User: What is the target?

Reply: It is a CMP/dCMP-type deaminase domain-containing protein from Strongyloidoidea, possibly a single domain of it. All structures and binding effects here are computed, not measured.

User: Here is the target: MSNDYLPHFMDEAFILAEEAYEKLEVPVGCVFVYKNEIVGRGFNDVNRTKNPTRHAEMVAYDEVREWCKNKNMKIEDIATSLELYVTLEPCIMCASAMTQLGIQKIIFAASNERFGGIHSVSNASNYGPTRNSCLIFSNIDEERAISLLRKFYDRENVKAPEEKRKIKKDNSTVSEN
And the starting 78-residue minibinder: QGFTSEELAIITLRTMGGLSKEEAEEYIKKMIEYAKNDDYESQKKLMDEVVKKRNLTDKKKENFYDFMWGLADYLKEQ

Structure prediction before any mutation:
């Protein structure tokens, strides 16, 4: 078995990121892979649910749990063989959760320099003992992810209601006071 | 086996905020209580404690506030 990644799984993650884009979500998509089979799919679902924890990884993880249940398997028994392909570096929350699970591999396209928990604002080694040493493949198909994120934020500047953007900015300013 | 929104909040506070599990649980309980009472000043003060303790600056600080405001609003409805 190769210690590499398989590009078509990243392509699947990008299909999901495009779906997030179309649904007015931050365009992050991911797949969980077990023994070369996709066992969980997700894209960012924060805006629709109004739940800031519903990042692509958590959405996809729910599908992994359901897949395990349908196969009468315990997720603990497959976690060290799970691979996560995601279009953006997992945030501190998701990186900590994945480390706690002990997954085998994380492949991500773009670094998340402001919130990324793998090597940007935190380091995966800082999350304590794990059942497994997680392999990291960073910046895989990076420009594709950056392009999609840029496209999203350019649309948000034109499309986002100015009242909504102003209120959020004002709340942050007032809260600091 | 799963990660509830509260469990993810606890993970985030422990990782980003340096809180113990018990501290994070108490923090979330207070945030929800203050959110239910529309006590935004007390919510802000709790967030400020983490920001100061961890020396969060610039976009990291903004992200932490945005996350915690959204989380509190979500959890008070649960």
């Amino acid at each position: 078995m190769s210690n590499d990644y398989l590009p078509h799984f990243m392509d699947e993650a990008f299909i999901l990121a495009e779906e997030a884009y179309e649904k007015l979500e931050v365009p992050v998509g991911c797949v969980f892979v077990y023994k070369n089979e996709i066992v969980g799919r997700g894209f960012n679902d924060v805006n629709r649910t109004k739940n800031p924890t519903r990042h692509a990884e958590m959405v996809a993880y729910d599908e992994v749990r359901e897949w395990c249940k349908n196969k009468n398997m315990k997720i603990e028994d497959i976690a060290t063989s799970l691979e996560l392909y995601v279009t953006l570096e997992p945030c501190i929350m998701c990186a900590s959760a994945m480390t706690q699970l002990g997954i085998q591999k994380i492949i991500f396209a773009a670094s998340n320099e402001r919130f990324g928990g793998i090597h940007s604002v935190s380091n995966a080694s800082n999350y304590g003992p794990t059942r497994n040493s997680c392999l990291i493949f960073s910046n895989i198909d990076e420009e594709r992810a950056i392009s999609l994120l840029r496209k999203f934020y350019d649309r948000e500047n034109v499309k986002a209601p100015e009242e909504k953007r102003k209120i959020k900015k004002d709340n942050s300013t007032v809260s600091e006071n | 086996q799963g990660f509830t929104s509260e469990e993810l909040a606890i993970i985030t506070l422990r990782t980003m905020g340096g809180l113990s599990k018990e501290e994070a649980e108490e923090y979330i309980k207070k945030m929800i209580e203050y959110a239910k009472n529309d006590d935004y000043e007390s919510q802000k003060k709790l967030m400020d404690e983490v920001v100061k303790k961890r020396n969060l600056t610039d976009k990291k600080k903004e992200n932490f506030y945005d996350f915690m405001w959204g989380l509190a609003d979500y959890l008070k409805e649960q």
Where do they meet?

Reply: The site spans target helices bearing M58, Y61, I92, M93 and S96, and loops bearing N51 to T53, R114 and F115. The binder presents its N-terminal loop and helices 1 and 4.

User: Should I expect T12F with N63D to leave binding intact, or change it?

Reply: Change it, for the better, by prediction. In helix 1, T12 only grazes the target's M93, whereas F12 packs against I92, M93 and F115. In helix 4, D63 keeps the contact with target F115 and adds a salt bridge to R114. Either mutation could be responsible. This mutant becomes the parent sequence.

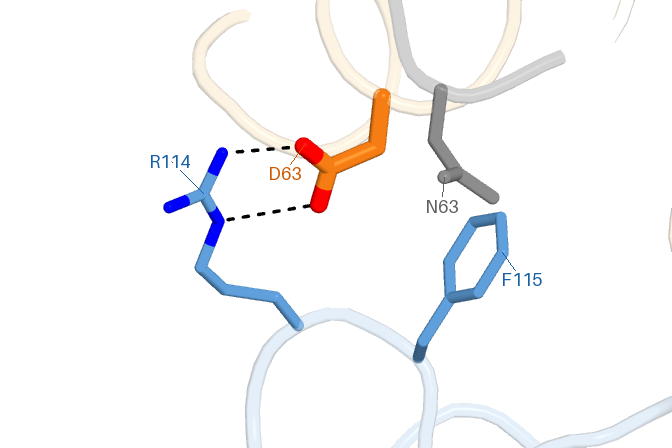
N63D beside target R114 and F115, with the old side chain gray, the new one orange and target residues blue. Throughout, dashed lines are the polar contacts of just the one model drawn; some don't hold up in repeat predictions, and the text doesn't count them.

User: Does D63F hurt binding?

Reply: No, predicted binding is essentially unchanged. The ring trades the salt bridge for packing on target C91 and I92, while binder F12 and M16 lose touch with F115. The changes may cancel, and D63 stays.

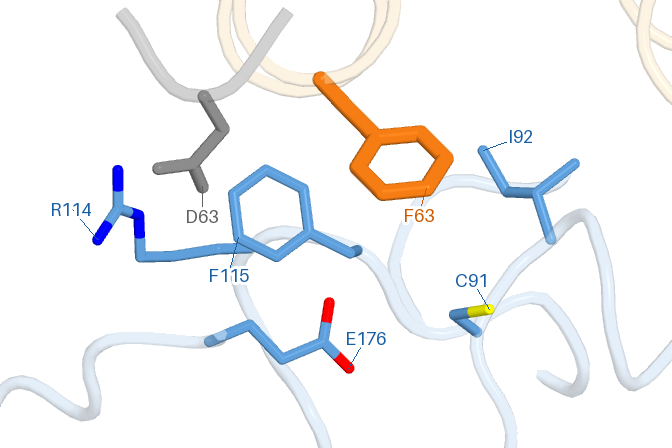
D63F with target C91, I92, R114 and F115.

User: Tell me whether L8I with I11L affects binding.

Reply: It seems to: predicted binding weakens sharply, and the mutant cannot be placed reliably. In the parent sequence, both helix 1 residues touch target M93, and L8 also reaches T53 and M58. The swaps only move a branch point, so shape probably matters here. Neither is kept.

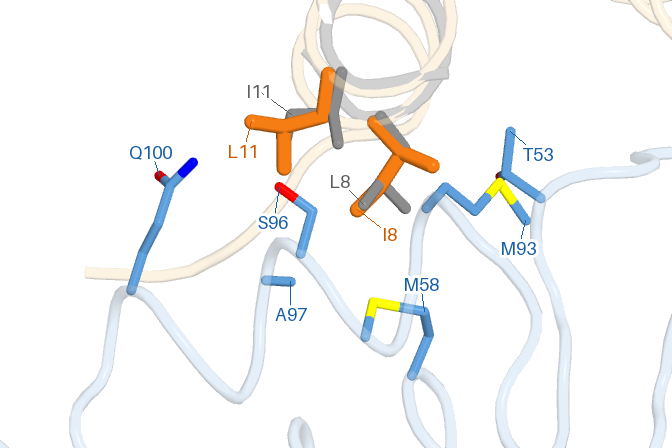
L8I and I11L near target T53, M58, M93 and S96.

User: Characterise the effect of G2A with L71Y.

Reply: Unfavourable: modelled binding suffers. In the N-terminal loop, A2 rests on target R65, which glycine barely reaches, and Y71 in helix 4 meets P52 as leucine does. But the binder shifts, losing contacts with target I92, V121 and Y127. Added bulk at either position may displace it, and both mutations are dropped.

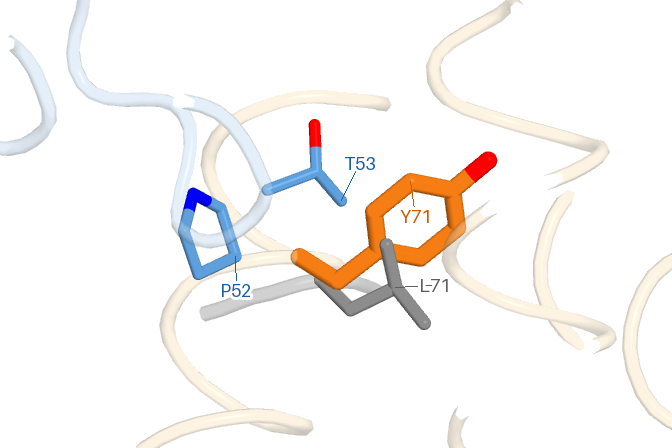
L71Y beside target P52 and T53.

User: Should I expect F12T with K59D to change binding?

Reply: Yes, the prediction improves. Restoring T12 gives up the ring's packing, though binder T15 regains a hydrogen bond to target S96. In helix 4, K59 holds a positive charge near target R114, while D59 forms a salt bridge with it. Turning repulsion into attraction plausibly helps, but is not tested alone. Both mutations enter the parent sequence.

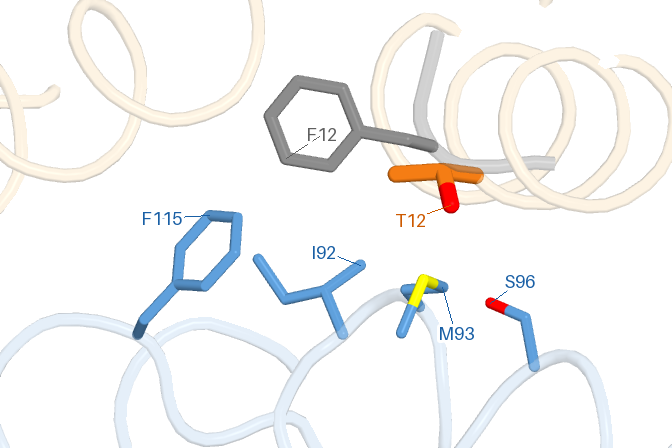
F12T with target I92, M93, S96 and F115.

User: Does F3R with D59E hurt binding?

Reply: Yes, it is predicted to hurt badly. The binder's F3 nestles among target M58, Y61, A97 and L101, a largely nonpolar patch ill suited to a charge, and R3 finds no lasting contact. The binder moves, and E59 touches R114 without the salt bridge. The mutant is discarded.

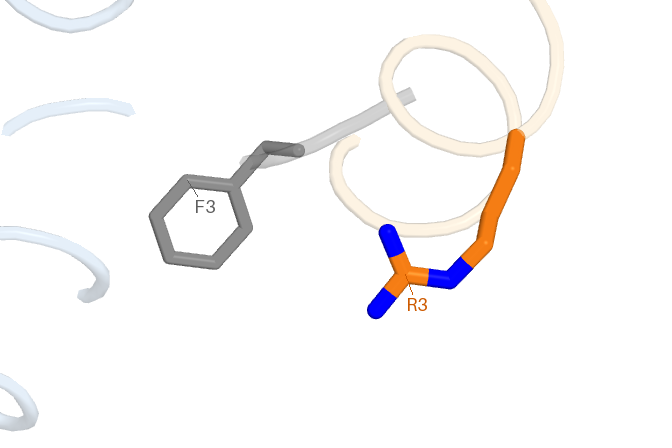
F3R, with the parent binder overlaid on the mutant's pose and no target residue near enough to draw.

User: Tell me whether K60E affects binding.

Reply: It seems to: computed binding weakens. K60 in helix 4 lies against target R114 and V121, whereas E60 hardly reaches R114, and the neighbouring D59 loses its salt bridge. Lysine apparently fits this pose better, and stays.

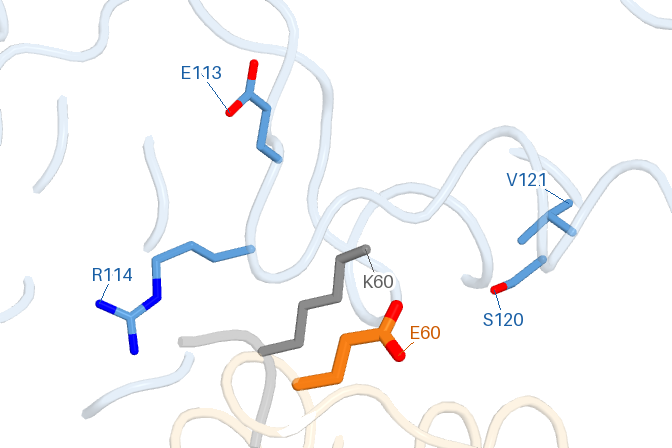
K60E with target E113, R114, S120 and V121.

User: Characterise the effect of L56N with E62L.

Reply: Strongly unfavourable in the prediction, with no dependable pose. The binder's loop residue L56 only brushes target V121, and E62 in helix 4 has no steady partner, so the contacts do not explain this. The parent sequence stands.

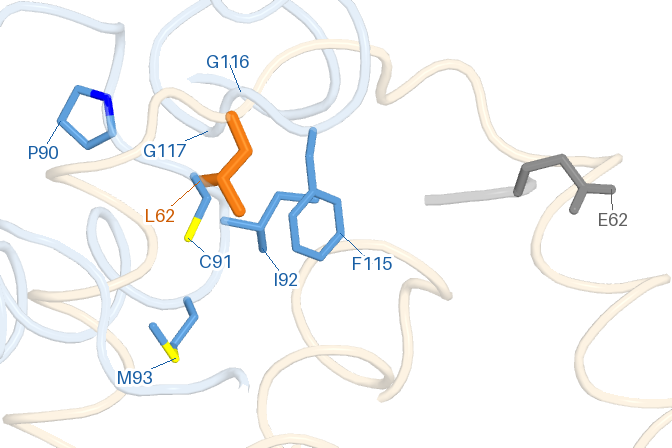
E62L, with the mutant overlaid on the parent's pose, near target C91, I92, M93 and F115.

User: Should I expect S5N with D63S to leave binding intact?

Reply: No, predicted binding is far worse. N5 in helix 1 keeps serine's hydrogen bonds to target N51 and T53 but not its packing on T53. S63 loses the R114 salt bridge, and binder F64 leaves F115. D63F loses that bridge harmlessly, so the bridge alone seems an insufficient explanation. Neither mutation is kept.

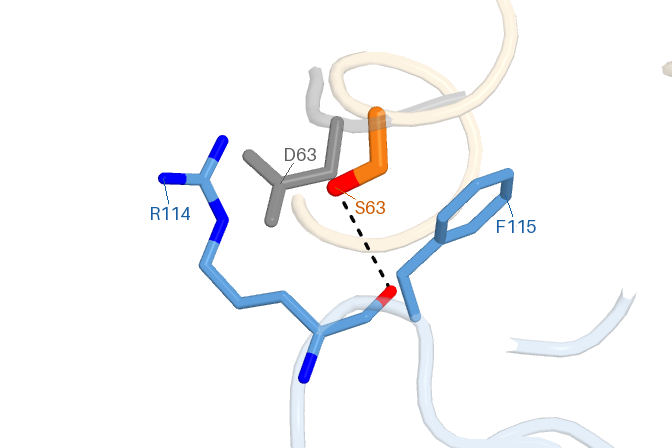
D63S beside target R114 and F115.

User: Does D48K with D59E hurt binding?

Reply: No, modelled binding is about the same. Position 48 in helix 3 goes from no steady contact to grazing target E176, and E59 preserves the salt bridge to R114. Either acid seems acceptable, which points to F3R as the likelier cause of the earlier drop. The parent sequence is unchanged.

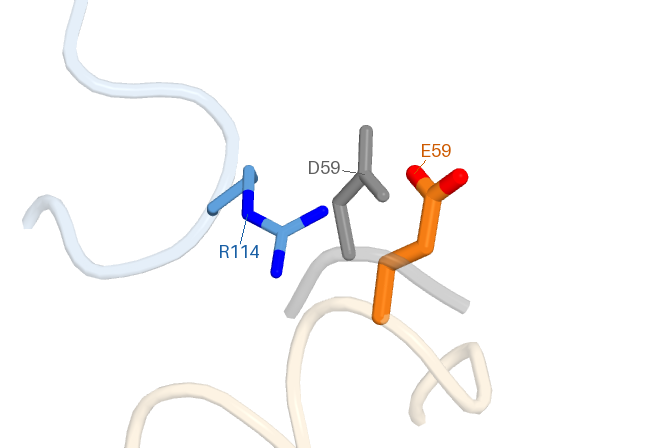
D59E beside target R114.

User: Tell me whether D63G affects binding.

Reply: It seems to: predicted binding improves. Binder positions 59 and 63 both lose their salt bridges to target R114, but G63 forms a backbone-to-backbone hydrogen bond with it, and binder K60 pairs with target E113. Removing the side chain may let helix 4 settle against this loop. G63 joins the parent sequence.

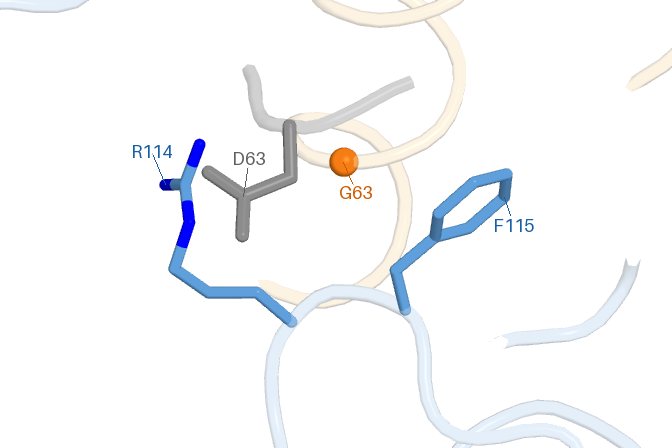
D63G beside target R114 and F115.

User: Characterise the effect of F3Y with T15I.

Reply: Very unfavourable, as computed. Y3 keeps target M58 and Y61 but loses A97 and L101, perhaps because its hydroxyl fits poorly there. In helix 1, I15 cannot make threonine's hydrogen bond to target S96, and also leaves I92. The K60 salt bridge goes too. Either mutation could be the cause, and both are dropped.

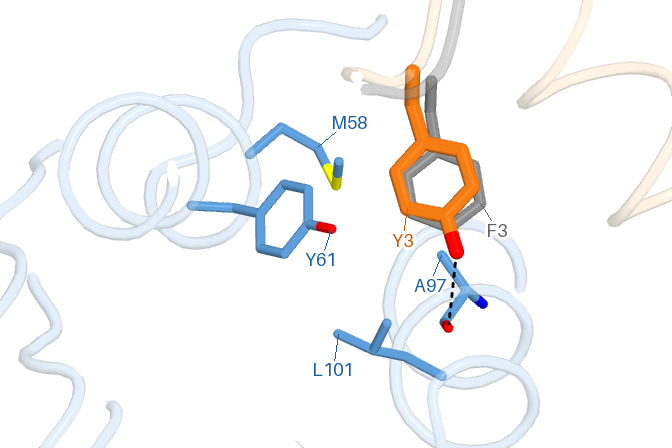
F3Y with target M58, Y61, A97 and L101.

User: Should I expect L8M with L56K to change binding?

Reply: Yes, much for the worse, by prediction. M8 keeps leucine's partners and adds target A97, but K56 loses the packing on V121, and binder I11, R54 and F64 lose contacts. Positions 8 and 56 each recur in sharply weaker mutants, though neither is changed alone. Both leucines stay.

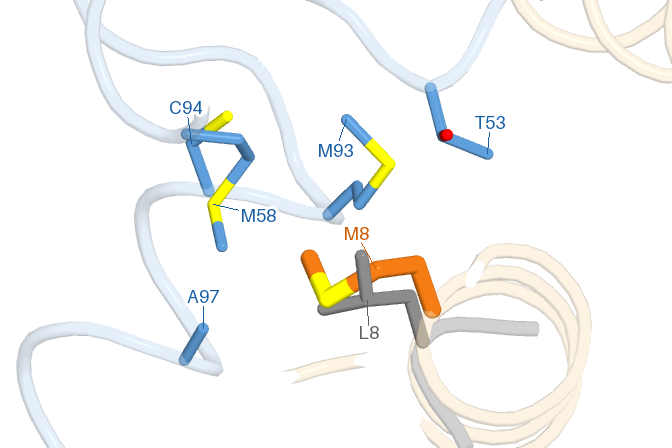
L8M with target T53, M58, M93 and A97.

User: Does R54K with W69F hurt binding?

Reply: No, it is predicted to help. R54 in helix 3 hydrogen-bonds to target S122 and the V121 backbone, while K54 merely skims S122. Position 69 in helix 4 has no steady target contact either way. Binder L71 gains T53, but other contacts vanish, leaving the improvement unexplained. This becomes the parent sequence.

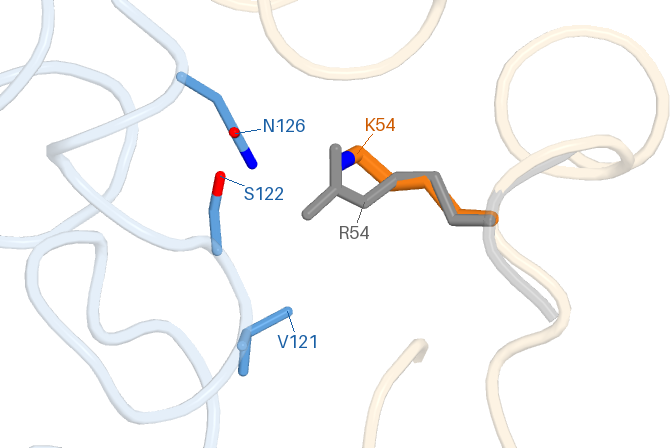
R54K near target V121, S122 and N126.

User: Tell me whether K60E with G63F affects binding.

Reply: It doesn't appear to, in the prediction, although the binder repositions. E60 exchanges lysine's bonds to target E113 for contact with V121 and a hydrogen bond to S122. F63 packs on C91, I92, M93 and F115, far more than glycine touches, perhaps offsetting the cost of K60E seen alone. Neither is adopted.

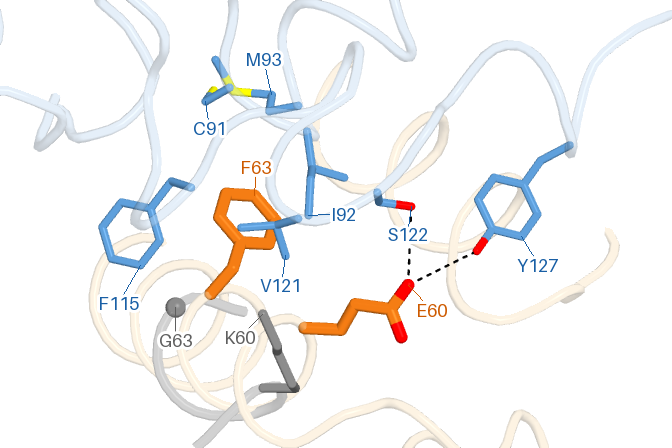
K60E and G63F, with the parent binder overlaid on the mutant's pose, near target C91, I92, M93, F115, V121 and S122.

User: Which design is best overall?

Reply: The one carrying R54K, K59D, N63G and W69F, with a confidently modelled interface and far better predicted binding than the start: QGFTSEELAIITLRTMGGLSKEEAEEYIKKMIEYAKNDDYESQKKLMDEVVKKKNLTDDKKEGFYDFMFGLADYLKEQ

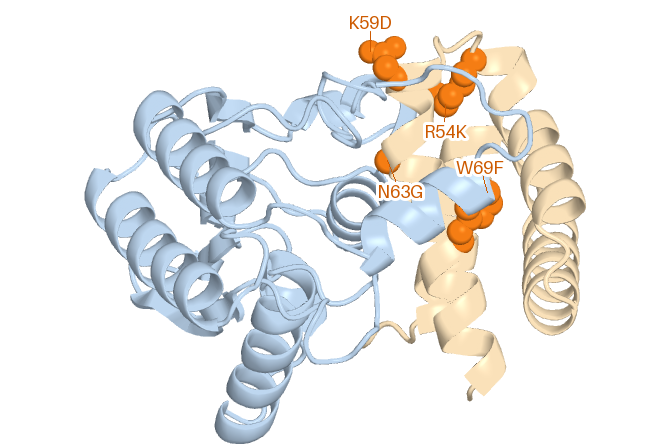
The final complex, with the target pale blue, the binder pale orange and side chains that differ from the start as orange spheres.

User: What does this target want from a binder?

Reply: The predictions favour a closely fitted nonpolar core: binder F3 against target M58, Y61, A97 and L101, L8 against T53, M58 and M93, and F64, F67 and L71 over F115, M93, P52 and T53. Small hydroxyl side chains at binder 5 and 15 supply hydrogen bonds to target N51, T53 and S96.

They also favour acids near target R114, whose final partners are binder E62 and D66, along with lysine at 60 facing target E113 and glycine at 63. They argue against a positive charge at 59, polar groups at 3, and reshaping or replacing the leucines at 8 and 56, though these warnings all rest on paired mutations.